The target is the outer-membrane lipoprotein LolB from Thioalkalivibrio.

Target sequence: MRSMVTVMRGARRAALVLTVLTLAACAARPPAPVVEDAPDAFEAHRALVQRLDPWSLTGRLALDADGQQWHTNVRWRQSGEAFDIRLFGPFGRDAGHVQGDEHGAMLRSSDGERFAADDVDRLVADVLGWRLPVSGMRYWVTGLPAPGTPYRPQYDDAGRLARLEQSGWTVEFQRYRNSPAPALPDRLDLTYDDIRLRVLVDQWNVTP

Starting nanobody, numbered sequentially along the chain: EVQLVESGGGLVQAGGSLRLSCVASGITYGRLYMAWYRQPPGNERDWVATIILWQTQYADSVKGRFTVSRDNAKNTLYLQMNSLEPEDTATYYCWDKASNIWGQGTLVTVSS

The predicted pose of the binder on its target:
């Protein structure tokens, strides 16, 4: 605060002070994610993971938001842009079904009620009021940043993502299942403000 | 024309039961995350129960006595209240997370 006041004290040099403050403000913006610093090991890993199509996983989601805790078992199948996410309630009962592609998304509740939106993130916001990054998660669960959006990576000693900041979320890749290759995350912790989401993958199924 | 309307309130003796309904009218987003709150006379609104998809959660003061459920075919959220106590006296409101819409409330009075 006092440093800013000192810089602005040059009253009649307001044009120069404004120029310096403008440049300092622009320079104070976070830099673009450092994608070209990715290690060669990560680039090789990414190439292998991007070829995994279709894939599916079974696992568990735990969400802590709004002072509430919610959890579910999940089965997620991904084929290109098409996705099929099944949510299971108590006693393994099919309790919710989210499916869609790049053209839209639909949720069917256990009562057979149907909800639709132009994309899955909007769908979840419309029906549950959560601003969850489902569209980005299809990439994050495989250990990759989502395409087309700036990000800040941190890599582990094997050249895989250990931490990722993207779209306002922080993703911690807590553990990888290393066999069979390529390695895939089996525990992710995602945070945004007071929202915490844990993804635990019990099994990956990747087509040879 | 999106509204939540509670009903089923009234006067009941301690130990009695009452079933509240919250009917959603019009197209509503977020019927899958709903809650019941209550406002005792002269006090602030307190959380009572929440339903998210199939999962329910309850305030400690009502656990084992109250049950929240949903009938999506009727666009209705229910609160079954058993073993009512005088401290359960309040205006009960339903709330939809996604739209942030509240109902008008229904008064429950538990006597003696």
């Amino acid at each position: 605060m006092r440093s800013m006041v000192t810089v602005m004290r040059g009253a009649r040099r307001a044009a120069l002070v404004l120029t310096v403050l403008t440049l300092a403000a622009c320079a104070a913006r976070p830099p673009a994610p450092v994608v070209e610093d990715a290690p060669d090991a990560f680039e090789a890993h990414r190439a292998l993971v991007q070829r995994l199509d279709p894939w599916s996983l079974t696992g568990r989601l735990a969400l802590d938001a709004d002072g509430q805790q919610w959890h579910t078992n999940v089965r997620w199948r991904q084929s290109g842009e098409a996705f099929d996410i099944r949510l299971f309630g108590p006693f393994g009962r099919d309790a919710g079904h989210v499916q869609g592609d790049e053209h839209g998304a639909m949720l069917r509740s256990s009562d057979g009620e149907r909800f639709a939106a132009d994309d899955v993130d909007r769908l979840v916001a419309d029906v549950l009021g959560w601003r969850l990054p489902v569209s980005g998660m299809r990439y994050w669960v495989t250990g990759l940043p989502a395409p087309g959006t700036p990000y800040r990576p941190q890599y582990d000693d094997a050249g895989r993502l250990a931490r990722l900041e993207q779209s306002g979320w922080t993703v911690e890749f807590q553990r990888y299942r290393n066999s069979p290759a390529p390695a895939l995350p089996d525990r992710l912790d995602l945070t945004y403000d007071d929202i915490r989401l844990r993804v635990l993958v019990d099994q990956w199924n990747v087509t040879p | 024309e999106v509204q939540l309307v509670e009903s089923g309130g009234g006067l009941v003796q301690a130990g009695g039961s009452l079933r509240l309904s919250c009917v959603a009218s019009g197209i509503t987003y977020g019927r899958l995350y709903m809650a019941w709150y209550r406002q005792p006379p002269g006090n602030e609104r307190d959380w009572v129960a929440t339903i998210i998809l199939w999962q329910t959660q309850y305030a400690d003061s009502v656990k084992g006595r109250f049950t929240v459920s949903r009938d999506n075919a009727k666009n209705t959220l229910y609160l079954q209240m058993n073993s009512l106590e005088p401290e359960d006296t309040a205006t009960y409101y339903c709330w939809d997370k996604a739209s942030n819409i509240w109902g008008q409330g229904t008064l429950v009075t538990v006597s003696s």

All structures and binding effects described here are computed predictions rather than experimental measurements.

## Trial 1: A98L

What does A98L, a larger side chain in CDR3, do to the starting design?

Result: It is predicted to diminish binding sharply. Binder A98 only grazes target residues A125 to G129, and the leucine variant cannot be placed reliably. Leucine may be the wrong shape for this spot.

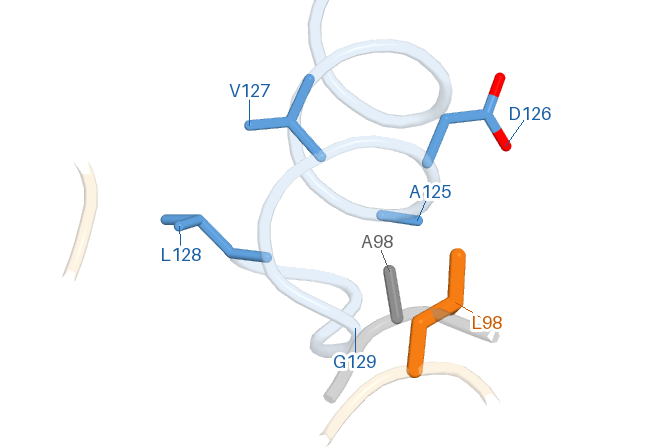
A98L beside target A125 to G129, with the old side chain gray, the new one orange and target residues blue. The close-ups each come from a single predicted structure, whose polar contacts are dashed; the discussion ignores those that don't recur across predictions.

## Trial 2: Y29M/Y33F/T50Q

How does Y29M/Y33F/T50Q, spanning CDR1 and CDR2, fare?

Result: The trio is predicted to diminish binding greatly. Originally, binder Y29 rests on target D126, binder T50 on target Q68, and binder Y33 hydrogen-bonds to target D66. Phenylalanine lacks the hydroxyl for that bond, but the new pose is uncertain and no substitution can be singled out.

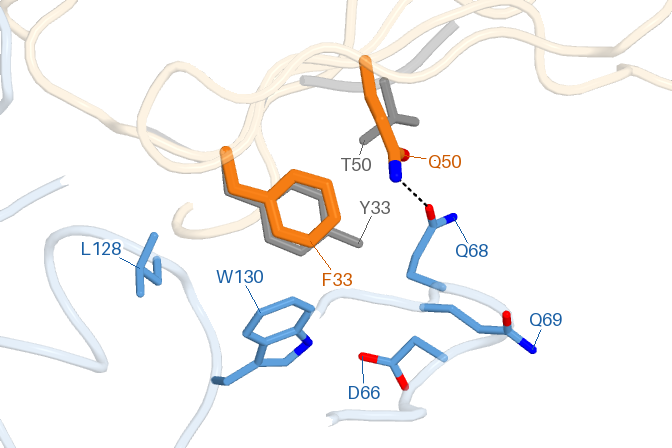
Y33F and T50Q with target D66, Q68, L128 and W130.

## Trial 3: L53R

What happens when L53R puts a charge in CDR2?

Result: Predicted binding diminishes steeply. Binder L53 lies against target W70 and L128. No dependable pose emerges for arginine, whose charge probably suits these nonpolar neighbours poorly.

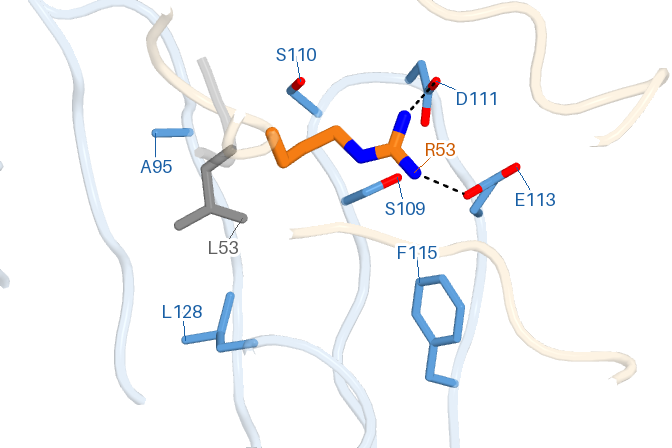
L53R with target A95, D111, E113, F115 and L128.

## Trial 4: G30R/Q55H/Q57S

What is the effect of G30R/Q55H/Q57S?

Result: This set is predicted to diminish binding severely, leaving the pose unresolved. All three original residues hydrogen-bond to the target's backbone: binder G30 to target D126, binder Q55 to target Q69 and H71, and binder Q57 to target Q69. Such bonds need precise geometry, which the replacements may upset.

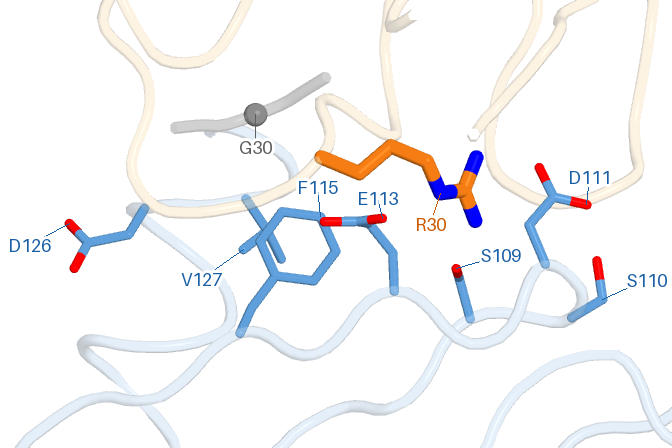
G30R, overlaid on the earlier design's pose, near target E113, F115 and D126.

## Trial 5: L32N/L53I/W54Y

How does the design respond to L32N/L53I/W54Y?

Result: Binding is predicted to diminish greatly. Binder L32 sits among target L107, F115, V127 and L128, while binder W54 covers a patch including target W70, L87 and P90. A polar asparagine and a smaller ring could weaken this packing, though there is no trustworthy pose to confirm it.

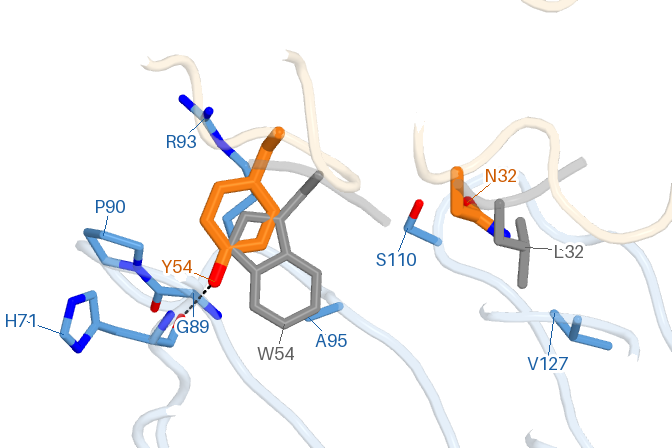
W54Y and L32N with target H71, P90, A95 and V127.

## Trial 6: L32I/I52V

What about L32I/I52V, which keeps both positions aliphatic?

Result: The pair is predicted to diminish binding sharply, with no clear pose. Binder I52 normally touches target W70 and W130. Valine shortens that side chain, while isoleucine moves the branch point at binder position 32, suggesting that shape matters as well as hydrophobicity.

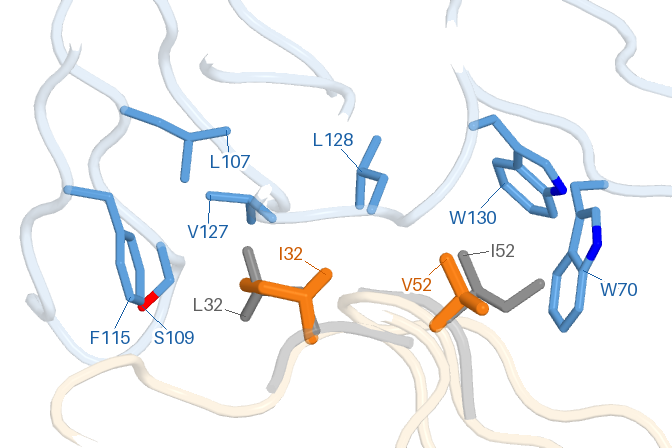
L32I and I52V with target W70, L107, F115 and W130.

## Trial 7: Y33S/L53Y

What comes of Y33S/L53Y, removing one ring and adding another?

Result: Modelled binding diminishes greatly. Serine is probably too short to replace binder Y33 against target D66, L128 and W130, and the new tyrosine brings a hydroxyl to a nonpolar site. Either could matter, and the variant's placement is unreliable.

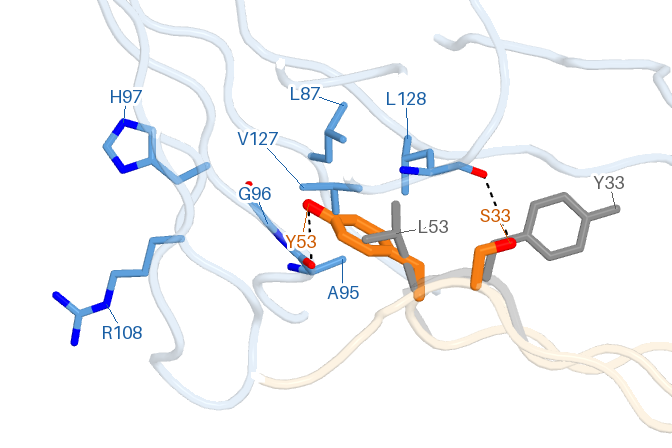
L53Y and Y33S with target L87, G96, V127 and L128.

## Trial 8: I52V

What does I52V do alone?

Result: It is predicted to diminish binding, though less than when paired with L32I. Losing a methyl group may loosen packing against target W70 and W130, but the new contacts are uncertain. The starting nanobody remains the working design.

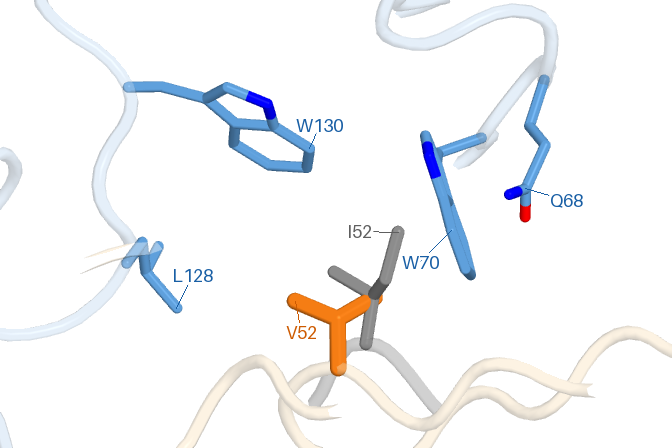
I52V with target Q68, W70, L128 and W130.

## Trial 9: Q57N/A98P

How does Q57N/A98P, spanning CDR2 and CDR3, fare?

Result: The pair is predicted to boost binding greatly, and both substitutions enter the working design. Binder N57 keeps the bond to the backbone of target Q69 and adds one to target Q68, which binder I52 now also touches. Binder P98 settles against target D126 to G129, where alanine only brushed. Proline may also stiffen CDR3, although the two contributions cannot be separated.

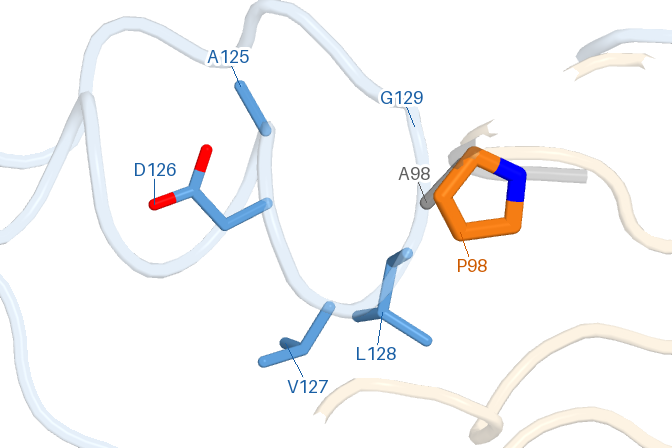
A98P beside target A125 to G129.

## Trial 10: I52F

What happens when I52F adds a ring to CDR2?

Result: It is predicted to diminish binding sharply and is not kept. Binder F52 leaves target Q68 and reaches target L63 and L128, retaining W70 and W130. However, binder L32, Y33 and L53 lose their respective contacts with target F115, L128 and W70. The ring seems to fit at its neighbours' expense.

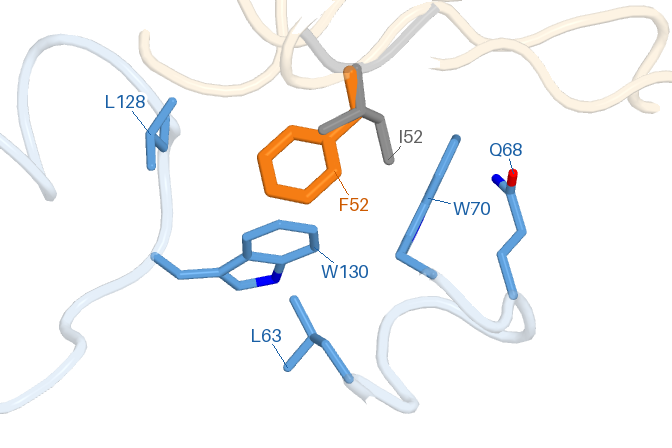
I52F with target L63, Q68, W70, L128 and W130.

## Trial 11: G30L

What does G30L do in CDR1?

Result: The substitution is predicted to boost binding and joins the working design. By now binder G30 only skims target F115, D126 and V127, and leucine merely brushes target F115. Binder Y29 gains contact with target E113, while binder N72 stops packing against target D111. These shifts do not clearly explain the gain.

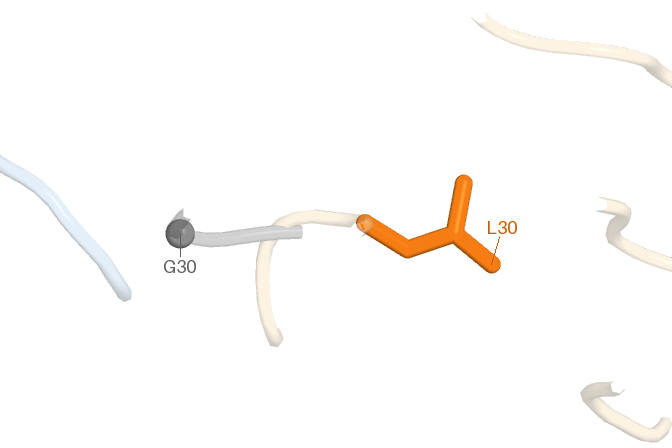
G30L, with the old binder overlaid on the new pose and no target residue close enough to draw.

## Trial 12: I52F/L53F/S99T

How does the working design respond to I52F/L53F/S99T?

Result: Predicted binding diminishes, so the set is dropped. Binder F52 again reaches target L63 and L128, and binder F53 trades target W70 for L107 and V127. Binder position 99 makes no lasting contact either way. The cost may lie in lost hydrogen bonds to the target's backbone, from binder L32 to target V127 and from binder Q55 and N57 to target Q69.

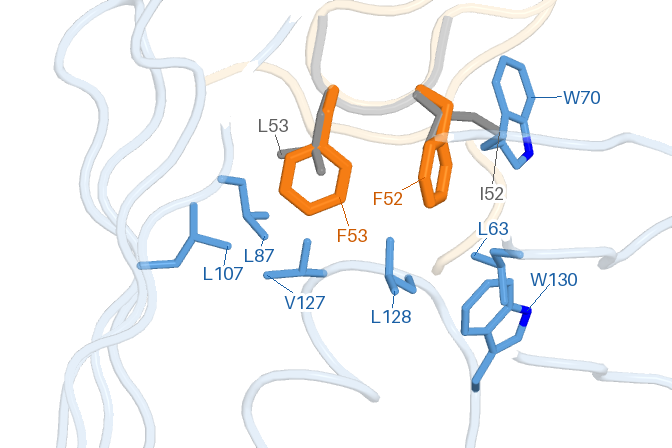
I52F and L53F with target L63, W70, L107, V127 and L128.

## Trial 13: L53F

What does L53F do alone?

Result: It is predicted to leave binding about unchanged and is not adopted. Phenylalanine keeps leucine's contacts with target W70 and L128 and extends to target L87 and L107. There appears to be room for a ring, but the extra contact brings no clear benefit.

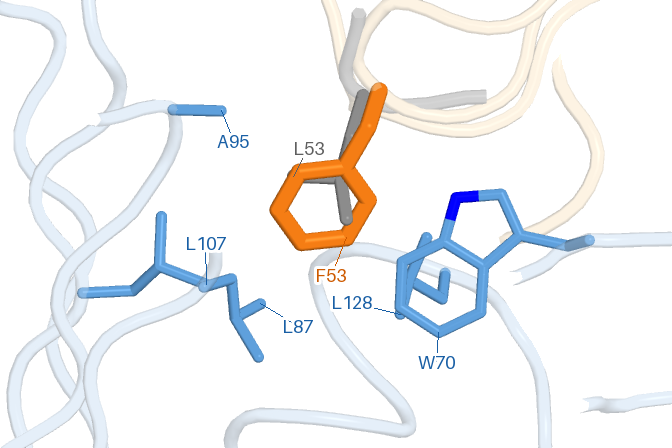
L53F with target W70, L87, L107 and L128.

## Trial 14: I52F with L30 present

How does I52F behave now that the working design carries G30L?

Result: Once more it is predicted to diminish binding. The ring meets target L63, W70, L128 and W130 as before. This time binder K97 loses its salt bridge to target D66 and its contact with target G129, which may account for the decline.

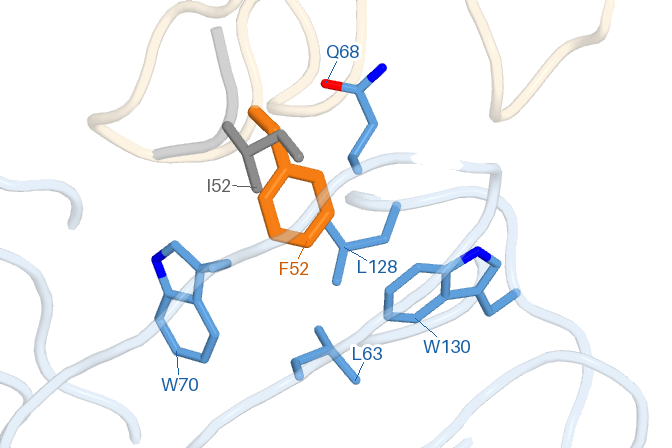
I52F among target L63, Q68, W70, L128 and W130.

## Trial 15: I52M

What about the more flexible I52M?

Result: Predicted binding stays roughly level, and the working design keeps isoleucine. Methionine exchanges target Q68 for L128, and binder K97 gains contact with target W130. Meanwhile binder L53 leaves target W70, and binder Q55 loses its bond to target Q69. The gains and losses plausibly cancel.

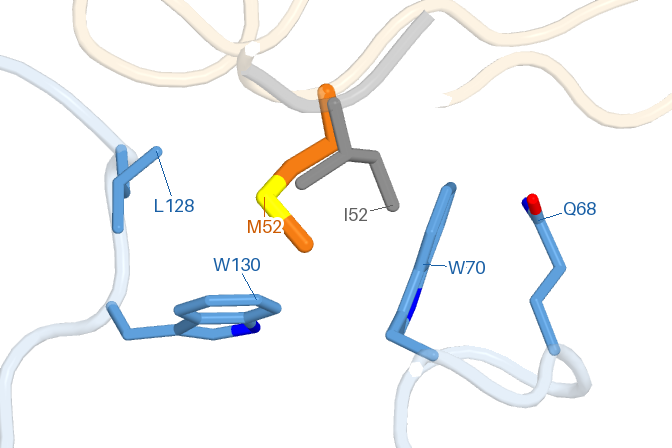
I52M with target Q68, W70, L128 and W130.

## Trial 16: I52F/L53F/T56N

What is the effect of I52F/L53F/T56N, all in CDR2?

Result: The combination is predicted to boost binding and becomes the working design. Binder F52 takes its familiar place against target L63, W70, L128 and W130. Binder F53 leaves leucine's partners for target L87, G96, V98 and L107. Binder W54 gives up target G89 and A95 for target L63 and a bond to the backbone of target H71, and binder Y33 gains target W70.

This rearrangement may let both rings fit together. Yet binder position 56 has no stable contact before or after, so the contacts do not explain why the same rings settle differently with T56N than with S99T.

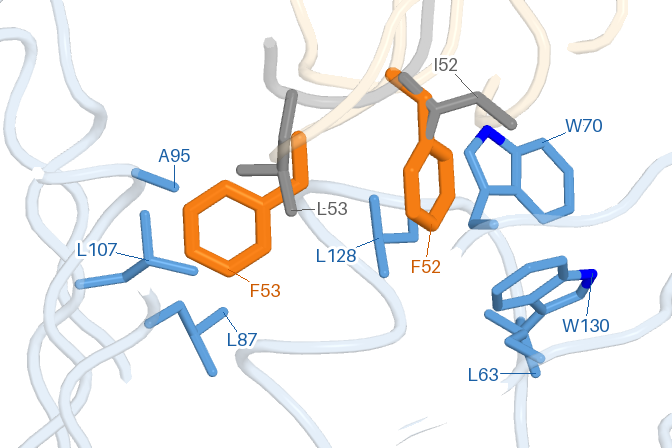
L53F and I52F with target L63, W70, L87, L107 and W130.

## Trial 17: Y29F/F52K/N57S

What comes of Y29F/F52K/N57S?

Result: It is predicted to diminish binding severely, yields no reliable pose and is discarded. Binder Y29, lying against target E113 and F115, loses its hydroxyl. Lysine puts a charge where binder F52 occupies a hydrophobic patch, and serine may not reach target Q68 and Q69 as binder N57 does. Any of these could contribute.

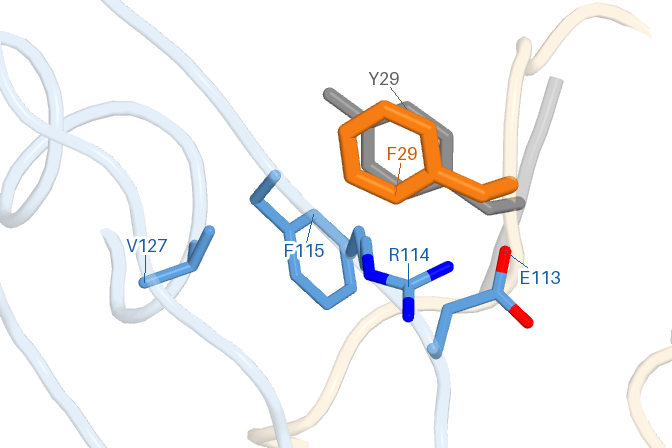
Y29F, overlaid on the earlier design's pose, near target E113, R114, F115 and V127.

## What LolB wants from a binder

The best design carries G30L/I52F/L53F/T56N/Q57N/A98P. Together these are predicted to boost binding greatly over the start, with a confidently modelled interface.

Final sequence: EVQLVESGGGLVQAGGSLRLSCVASGITYLRLYMAWYRQPPGNERDWVATIFFWQNNYADSVKGRFTVSRDNAKNTLYLQMNSLEPEDTATYYCWDKPSNIWGQGTLVTVSS

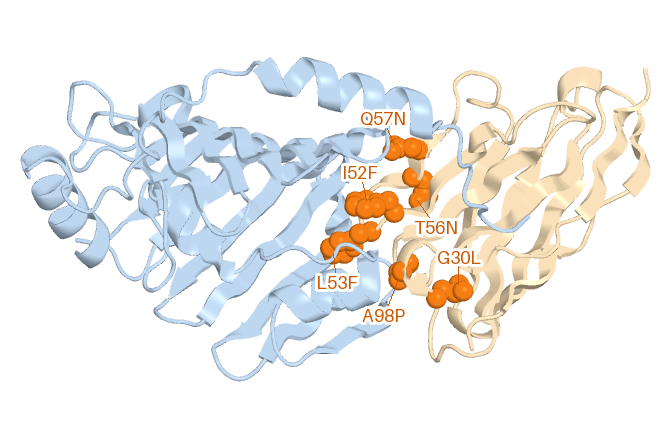
The final complex, with the target pale blue, the binder pale orange and side chains that differ from the start as orange spheres.

The predictions favor a hydrophobic centre built from binder L32, Y33, F52, F53 and W54, covering target L63, W70, L87, L107, L128 and W130. The phenylalanines depend on context: neither helps alone, and they improve predicted binding only together with T56N.

Around that centre, the models favor polar side chains that form hydrogen bonds: binder Y33 to target D66, and binder T50, Q55 and N57 along the target strand from Q68 to H71. At binder position 98, proline, introduced with N57, is favored and leucine is not. Leucine does help at binder position 30, for unclear reasons.

The predictions argue against charge at binder position 53, and possibly 52, against shrinking the central hydrophobic side chains, and against added bulk that costs neighbouring residues their contacts.